# Shaping a nanobody against a Streptomyces DUF4097 protein

A tyrosine on a surface loop was the landmark of the site chosen on the target, a DUF4097 family beta strand repeat-containing protein from Streptomyces. The binder was a nanobody of 113 residues. All structures and effects on binding described here were predicted by computer, and none was measured at the bench.

Target sequence: MPTIRLIEAFVTLPAGSSLAVVTTSADTTVYGDLARLSVHSVSGDVTAQTVRVLETDTTSGDIAAETVTGELAARSVSGDVQVFSYQGDTANATTVSGDISLSATAQATGFITANSVSGDVHVTGAGHLTPRVHSVSGYALAH

Starting nanobody: QVQLQESGGGLVQPGGSLRLSCAASGTLIESLFVGWYRQAPGKERELVASINVLGLTKYAESVEGRFTISRDNVKNTLYLQMNSLKPEDTAMYYCRDIKEKSWGQGTQVTVSS

The predicted pose of the binder on its target:
């Protein structure tokens, strides 16, 4: 039997490009600045540096972004959603059992909605906004 | 398994300097997208500085010009040089790979006269 071959695609795009990715288990890692990143995966993780619009849908893959500057739309069943610097105008994050952590900056405007069934939901830095956070059986905190 | 260990915190007067260290094991520091984060008492964790795999750096506005993130690939260590420290820089500081799900113990920096 041949050994399993690790396949890694390395793609270079101009700054401010848009990218759509569909995988089953491959991870997506993006460095630099994108205008739009759309990822649909089953178990692949999504890691992004700076994106204006981040749209992700995973089953168990985790979603992490350093900076989102416009819109966040992230859904997972059991994967976690984490944004370390949210500066956008619309955020919607939904999990079933994954945790949601979103740290807003003073630049953030508009609406933040974060929901889980059993995961913990933590939205910070949103004191100048009215975030809607909820978890059925986990902890949900906004401040 | 990647492990990152923070050190170098301490007590310093306003205007002073400290250098924090983050020793990496289990992988090469230059292969990680790593950052320094901090959490002040009663506040939430915030990104302070990051360096990606390509060596590009980013800084929080509150520290730009005063803090410098760097790595030493021979020592396999990430550094945060903090100059012109202010009382509002008082926090527990953590180094972290962006893909890592958990936080380490951190290193306390206290800026007080």
């Amino acid at each position: 039997m041949p050994t399993i071959r690790l396949i890694e695609a390395f793609v270079t795009l101009p700054a401010g490009s848009s990218l759509a990715v569909v995988t089953t288990s491959a991870d997506t890692t993006v460095y630099g600045d994108l205008a739009r990143l759309s990822v649909h995966s089953v178990s692949g993780d999504v890691t992004a540096q700076t994106v204006r619009v981040l749209e992700t849908d995973t089953t168990s893959g985790d979603i992490a972004a350093e900076t989102v500057t416009g819109e966040l739309a992230a859904r997972s069943v059991s994967g976690d959603v984490q944004v370390f610097s949210y500066q956008g105008d619309t955020a919607n994050a939904t999990t079933v059992s994954g945790d949601i952590s979103l740290s807003a900056t003073a630049q953030a405007t508009g609406f933040i909605t974060a929901n889980s069934v059993s995961g913990d939901v933590h939205v910070t830095g949103a004191g100048h906004l009215t975030p809607r956070v909820h978890s059925v059986s986990g902890y949900a905190l906004a401040h | 398994q990647v492990q990152l260990q923070e050190s170098g915190g301490g007590l310093v007067q306003p205007g002073g300097s400290l250098r924090l260290s983050c020793a990496a094991s289990g992988t090469l520091i230059e292969s990680l997208f790593v950052g320094w984060y901090r959490q002040a008492p009663g506040k939430e964790r915030e990104l302070v500085a990051s360096i990606n795999v390509l060596g590009l750096t980013k800084y929080a506005e509150s520290v730009e010009g005063r803090f410098t993130i760097s790595r030493d690939n021979v020592k396999n260590t990430l550094y945060l040089q903090m100059n012109s420290l202010k009382p509002e820089d008082t926090a527990m500081y953590y180094c972290r790979d962006i893909k890592e799900k958990s936080w380490g113990q951190g290193t306390q920096v206290t800026v007080s006269s």

Residues are numbered sequentially along each chain, not by an antibody scheme. In the starting model, that tyrosine, Tyr31, and target Gln49 met the nanobody's first and second binding loops, CDR1 and CDR2. The third loop, CDR3, lay against target Thr47, Asp62 and Phe84, while target Glu66 touched both loops and framework. Each mutant was made from the running best, initially the starting nanobody, and compared with it.

## CDR2 beside target Tyr31

The N52A mutant was predicted to bind more weakly than the starting nanobody. Binder Asn52 had rested against target Tyr31 and Gln49 and formed a hydrogen bond with Gln49. An alanine side chain cannot make that bond, a plausible cause of the loss, although the mutant could not be placed reliably on the target.

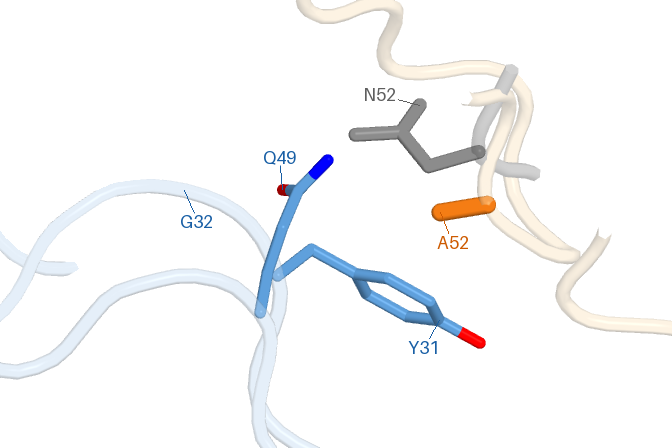
N52A is shown near target Tyr31, Gly32 and Gln49, with the old side chain gray, the new one orange and the target's residues blue. Throughout, dashed lines are the polar contacts of just the one model drawn; the text follows the consensus of the predictions, so the two can differ.

One position along, V53P was predicted to strengthen binding, and this mutant became the running best. Proline lay against target Tyr31, as valine had. Elsewhere, binder Ile98 gained contact with target Ala65, while binder Asn52 lost its packing against Gln49. Proline restricts the backbone, so it may have steadied CDR2 while still offering the tyrosine a compact nonpolar surface.

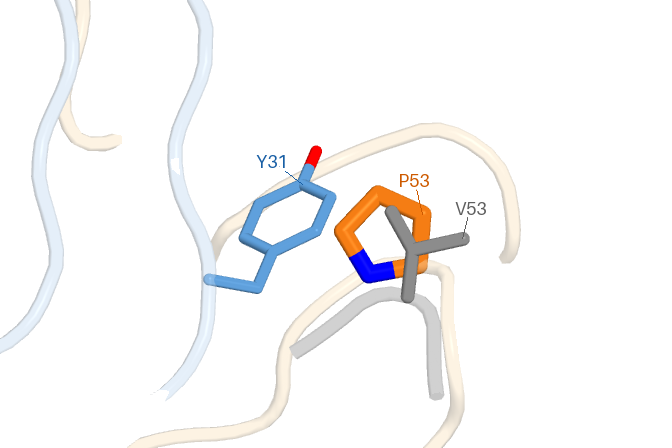
The V53P change is shown beside target Tyr31.

## CDR1 and CDR3 around target Glu66

In CDR1, F33S was predicted to weaken binding greatly. Binder Phe33 had touched target Tyr31, Gln49 and Glu66, whereas the serine mutant gave no dependable model of the complex. A small polar side chain probably could not replace the nonpolar surface that the ring had supplied among these residues.

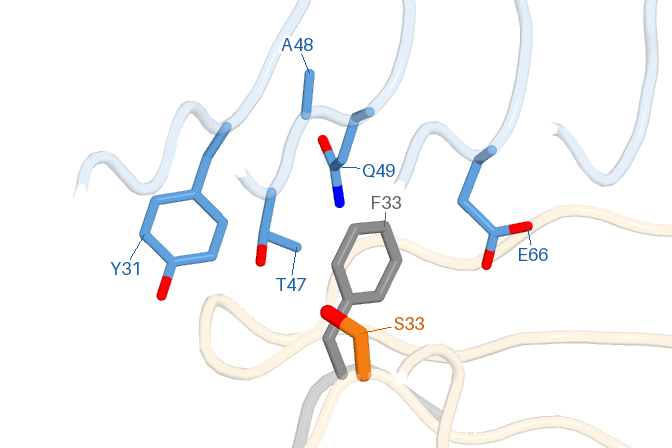
F33S is shown with target Tyr31, Gln49, Glu66 and their neighbors.

The F33Y mutant was also predicted to bind far more weakly. Its position on the target was uncertain, so the fate of the ring's contacts with Tyr31, Gln49 and Glu66 could not be followed. Tyrosine adds only a hydroxyl to phenylalanine, which suggested that the site lacked either room or a hydrogen-bonding partner for that group.

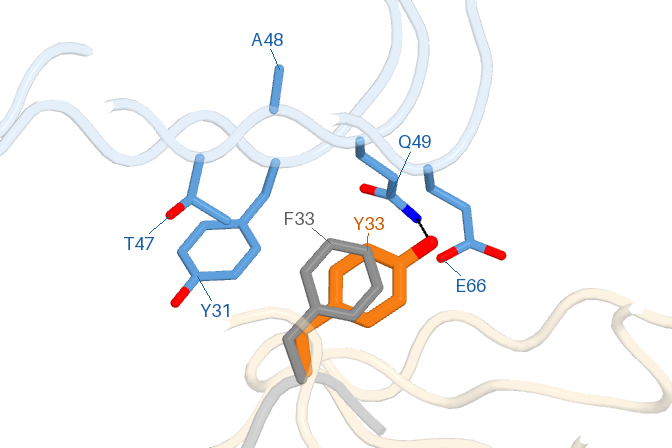
F33Y appears among target residues including Tyr31, Gln49 and Glu66.

Weaker binding was predicted for I98L, in CDR3. Binder Ile98 had covered target Thr47, Ala64, Ala65, Glu66 and Phe84. Leucine lost the alanines while keeping the rest, and binder Trp103 lost contact with Phe84. Since the two side chains are isomers, shape was the likely cause: isoleucine branches closer to the backbone and seemed to fit this strand more closely.

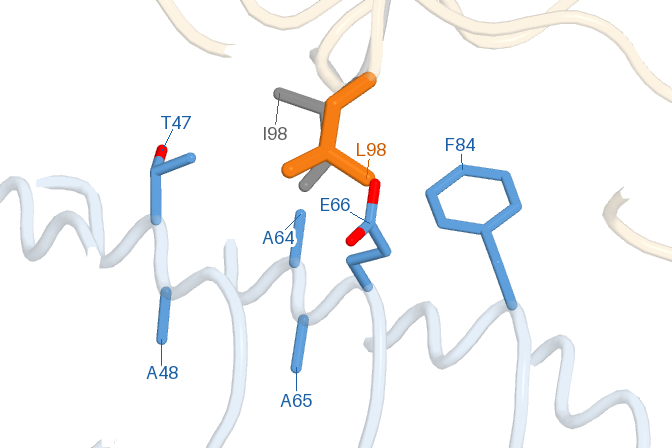
I98L is shown with target Thr47, Ala64, Ala65, Glu66 and Phe84.

Back in CDR1, the F33L mutant was predicted to bind more tightly, and the change joined V53P in the running best. Leucine kept the contact with target Gln49 but, in this model, not those with Tyr31 and Glu66. Binder Arg96 also lost a hydrogen bond to target Gln82, so the contacts did not explain the gain. Taken with serine and tyrosine, the result suggested a preference for a nonpolar side chain of moderate size.

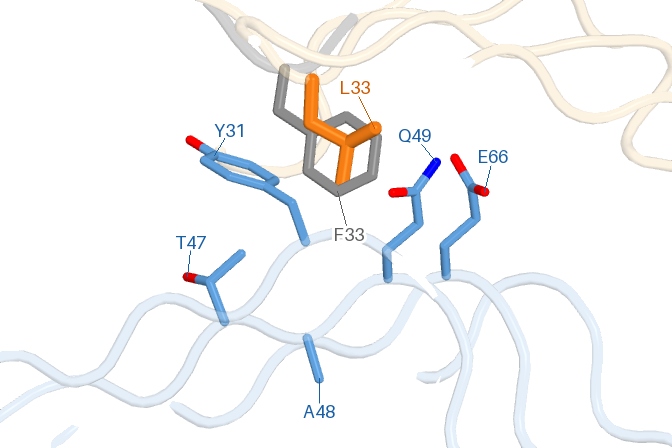
F33L is drawn near target Tyr31, Gln49 and Glu66.

## The loop residues near target Tyr31

The neighboring change, L32N, was predicted to weaken binding. Binder Leu32 had made no consistent contact with the target. Asparagine only grazed Tyr31, and binder Leu33 gained contact with target Glu66, neither of which accounted for the loss. Leu32 may instead have supported the shape of CDR1.

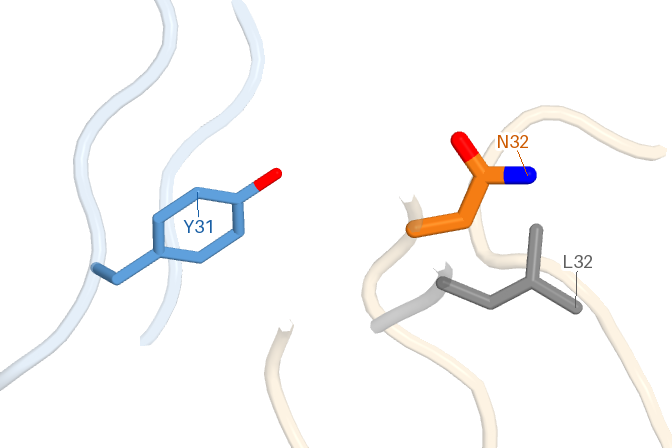
L32N is shown with target Tyr31.

With P53G, the nanobody was predicted to bind more weakly. Where binder Pro53 had pressed against target Tyr31, glycine hardly reached it. Binder Lys99 also lost contact with target Thr47, although binder Lys58 now met Gln49 and Arg96 regained its hydrogen bond to Gln82. Removing the side chain probably both uncovered the tyrosine and loosened the loop.

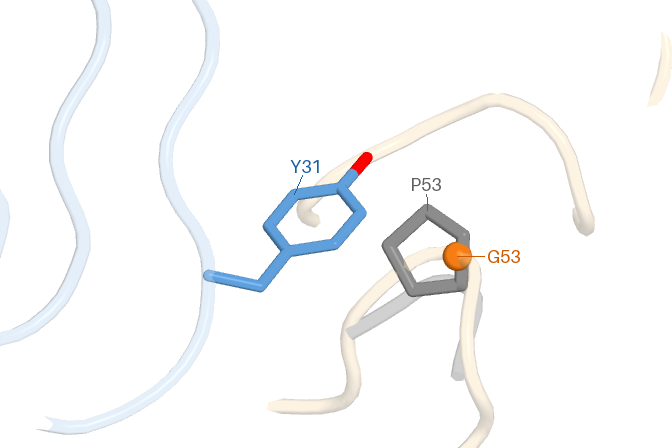
P53G is drawn next to target Tyr31.

At the same position, P53Y was predicted to weaken binding severely. No trustworthy arrangement of the complex emerged to show what replaced the contact between proline and target Tyr31. Tyrosine may have been too bulky, and like valine and glycine it lacked proline's restraint on the backbone. Pro53 stayed in the running best.

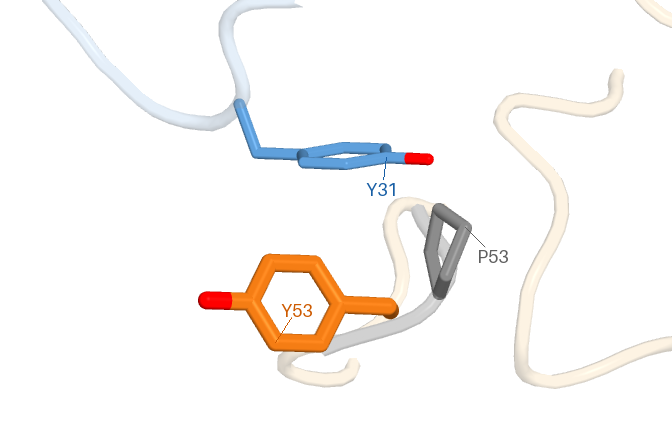
P53Y appears alongside target Tyr31.

## Target Glu66 and Phe84

The S50G mutant was predicted to bind much more weakly. Binder Ser50, in CDR2, had formed a hydrogen bond with target Glu66, which glycine scarcely touched. A hydroxyl is a good donor to a carboxylate, and its loss apparently outweighed the packing gained between binder Glu44 and target His143.

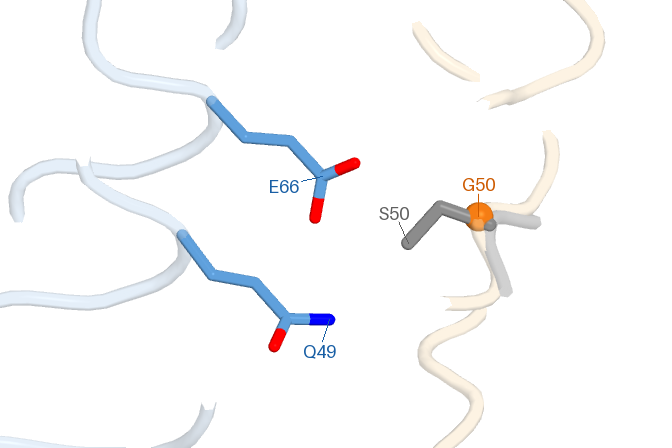
S50G is shown with target Gln49 and Glu66.

In CDR3, R96D was predicted to weaken binding sharply. Binder Arg96 had lain against target Phe84, but aspartate found no lasting partner on the target. Arginine's long chain and flat, positively charged tip suit an aromatic ring. Aspartate was probably too short, and its negative charge may have been unfavorable near a surface bearing Asp62, Glu66 and Asp80.

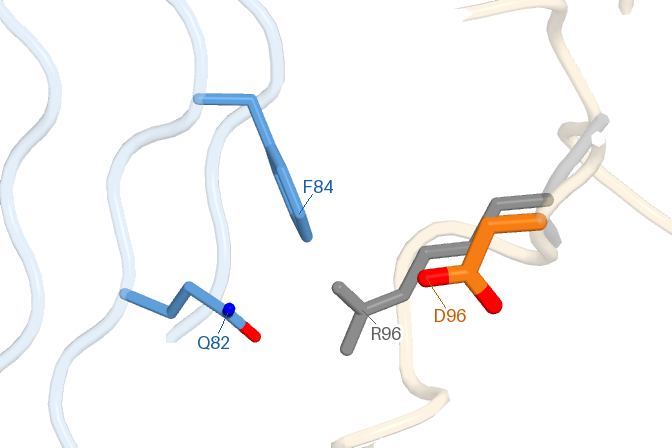
R96D is drawn with target Gln82 and Phe84.

Far weaker binding was likewise predicted for S50N. Asparagine only brushed target Gln49 and Glu66, and the serine's hydrogen bond was gone. Binder Tyr37 now lay against Glu66 and hydrogen bonded to it, without making up the difference. With glycine also disfavored, the position seemed to need a small donor in just the right place.

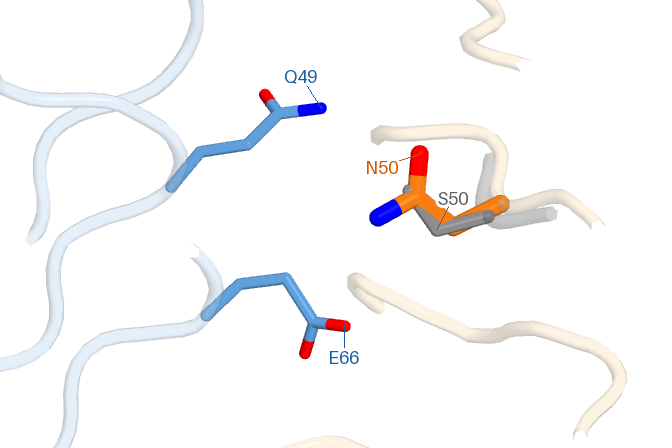
S50N appears beside target Gln49 and Glu66.

## CDR2 along target Tyr31, Gly32 and Gln49

The N52V change was predicted to weaken binding. Valine preserved the contact with target Tyr31 but lost both the packing and the hydrogen bond that binder Asn52 had made with Gln49. Binder Lys58 gained contact with Gln49, apparently an inadequate substitute. As with alanine, the result pointed to the value of pairing the asparagine's amide with the target's glutamine.

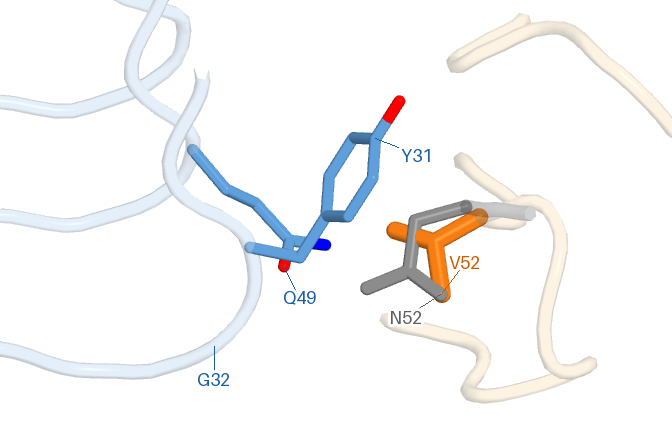
N52V is shown with target Tyr31, Gly32 and Gln49.

The L56N mutant was predicted to bind more tightly and became the running best, retaining V53P and F33L. Binder Leu56 had only skimmed target Gln49, and asparagine made no persistent contact, but the hydrogen bond from binder Arg96 to target Gln82 returned. The local contacts did not explain the improvement. A polar residue may simply have suited a position with so little target surface to cover.

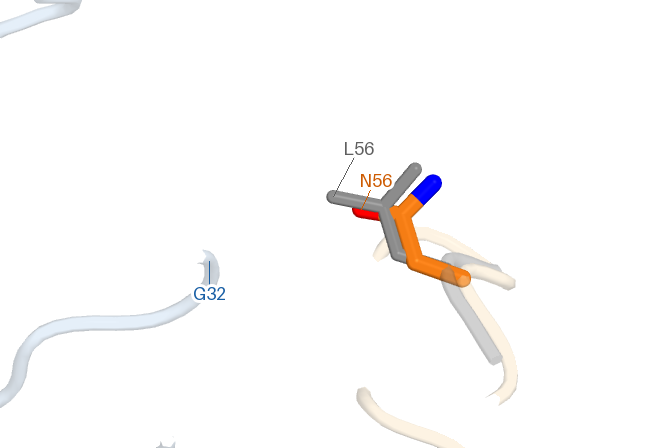
L56N is drawn with target Gly32.

Repeated on this running best, N52A was predicted to weaken binding greatly. Binder Asn52 had still been touching target Tyr31 and hydrogen bonding to Gln49, and again the alanine mutant could not be positioned with confidence. The intervening changes had evidently not made the asparagine dispensable.

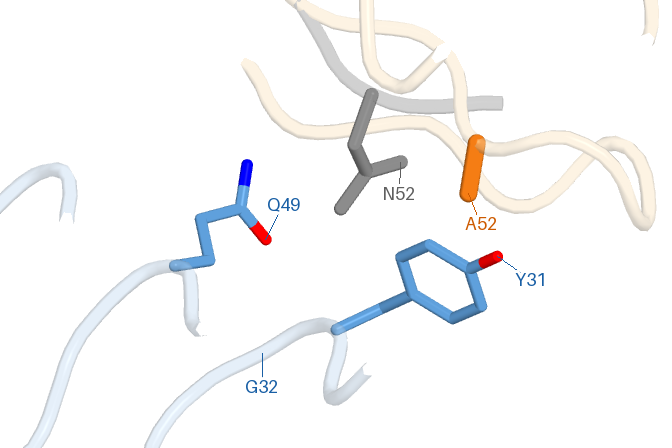
N52A is shown beside target Tyr31, Gly32 and Gln49.

The L54V change was predicted to leave binding essentially unchanged and was not carried forward. Binder Leu54 had made only glancing contact with target Tyr31, and the shorter valine made none that lasted. There was probably little interaction to lose.

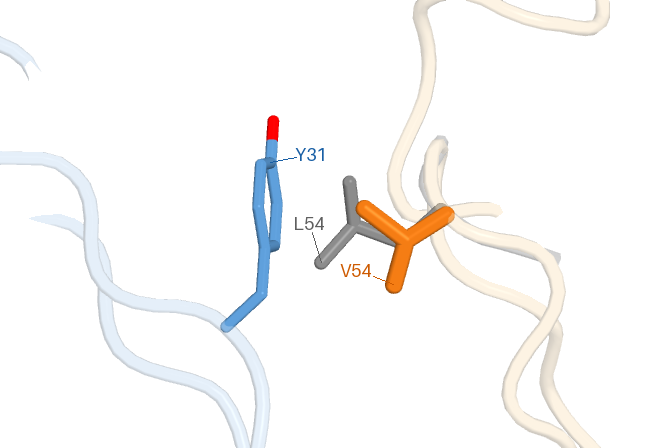
L54V appears with target Tyr31.

## The whole interface

The best design overall carried F33L+V53P+L56N. It was predicted to bind far more tightly than the starting nanobody, with moderate confidence in the modelled interface.

Final nanobody: QVQLQESGGGLVQPGGSLRLSCAASGTLIESLLVGWYRQAPGKERELVASINPLGNTKYAESVEGRFTISRDNVKNTLYLQMNSLKPEDTAMYYCRDIKEKSWGQGTQVTVSS

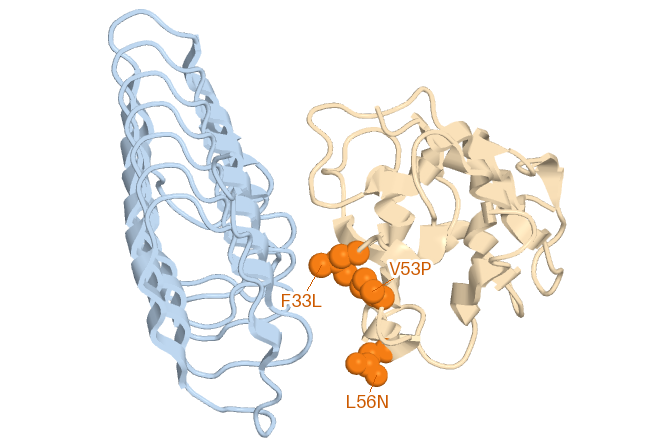
The final complex is shown with the target pale blue, the binder pale orange and the side chains changed by F33L+V53P+L56N as orange spheres.

Around target Tyr31 and Gln49, the predictions favored compact nonpolar side chains beside a hydrogen-bonding amide. Binder Pro53 lay against Tyr31, Asn52 bonded to Gln49, and Leu33 reached Tyr31, Gln49 and Glu66 in the final model. Target Glu66 was best served by the small hydroxyl of binder Ser50. Around target Phe84, the preferred binder residues were the long, positive Arg96, which also bonded to Gln82, and the beta-branched Ile98, which extended over Ala64 and Ala65.

Binder Tyr37 and Trp103 also touched target Phe84, and binder Lys101 formed salt bridges with target Asp62 and Asp80, but no mutant tested their importance. At the binder's margins, the predictions favored asparagine over leucine at 56 and the reverse at 32, while accepting leucine or valine at 54.

The binder changes to avoid, by these predictions, were serine or tyrosine at 33, glycine or tyrosine at 53, leucine at 98, aspartate at 96, and replacements at 50 or 52 that gave up the hydrogen bonds to target Glu66 and Gln49.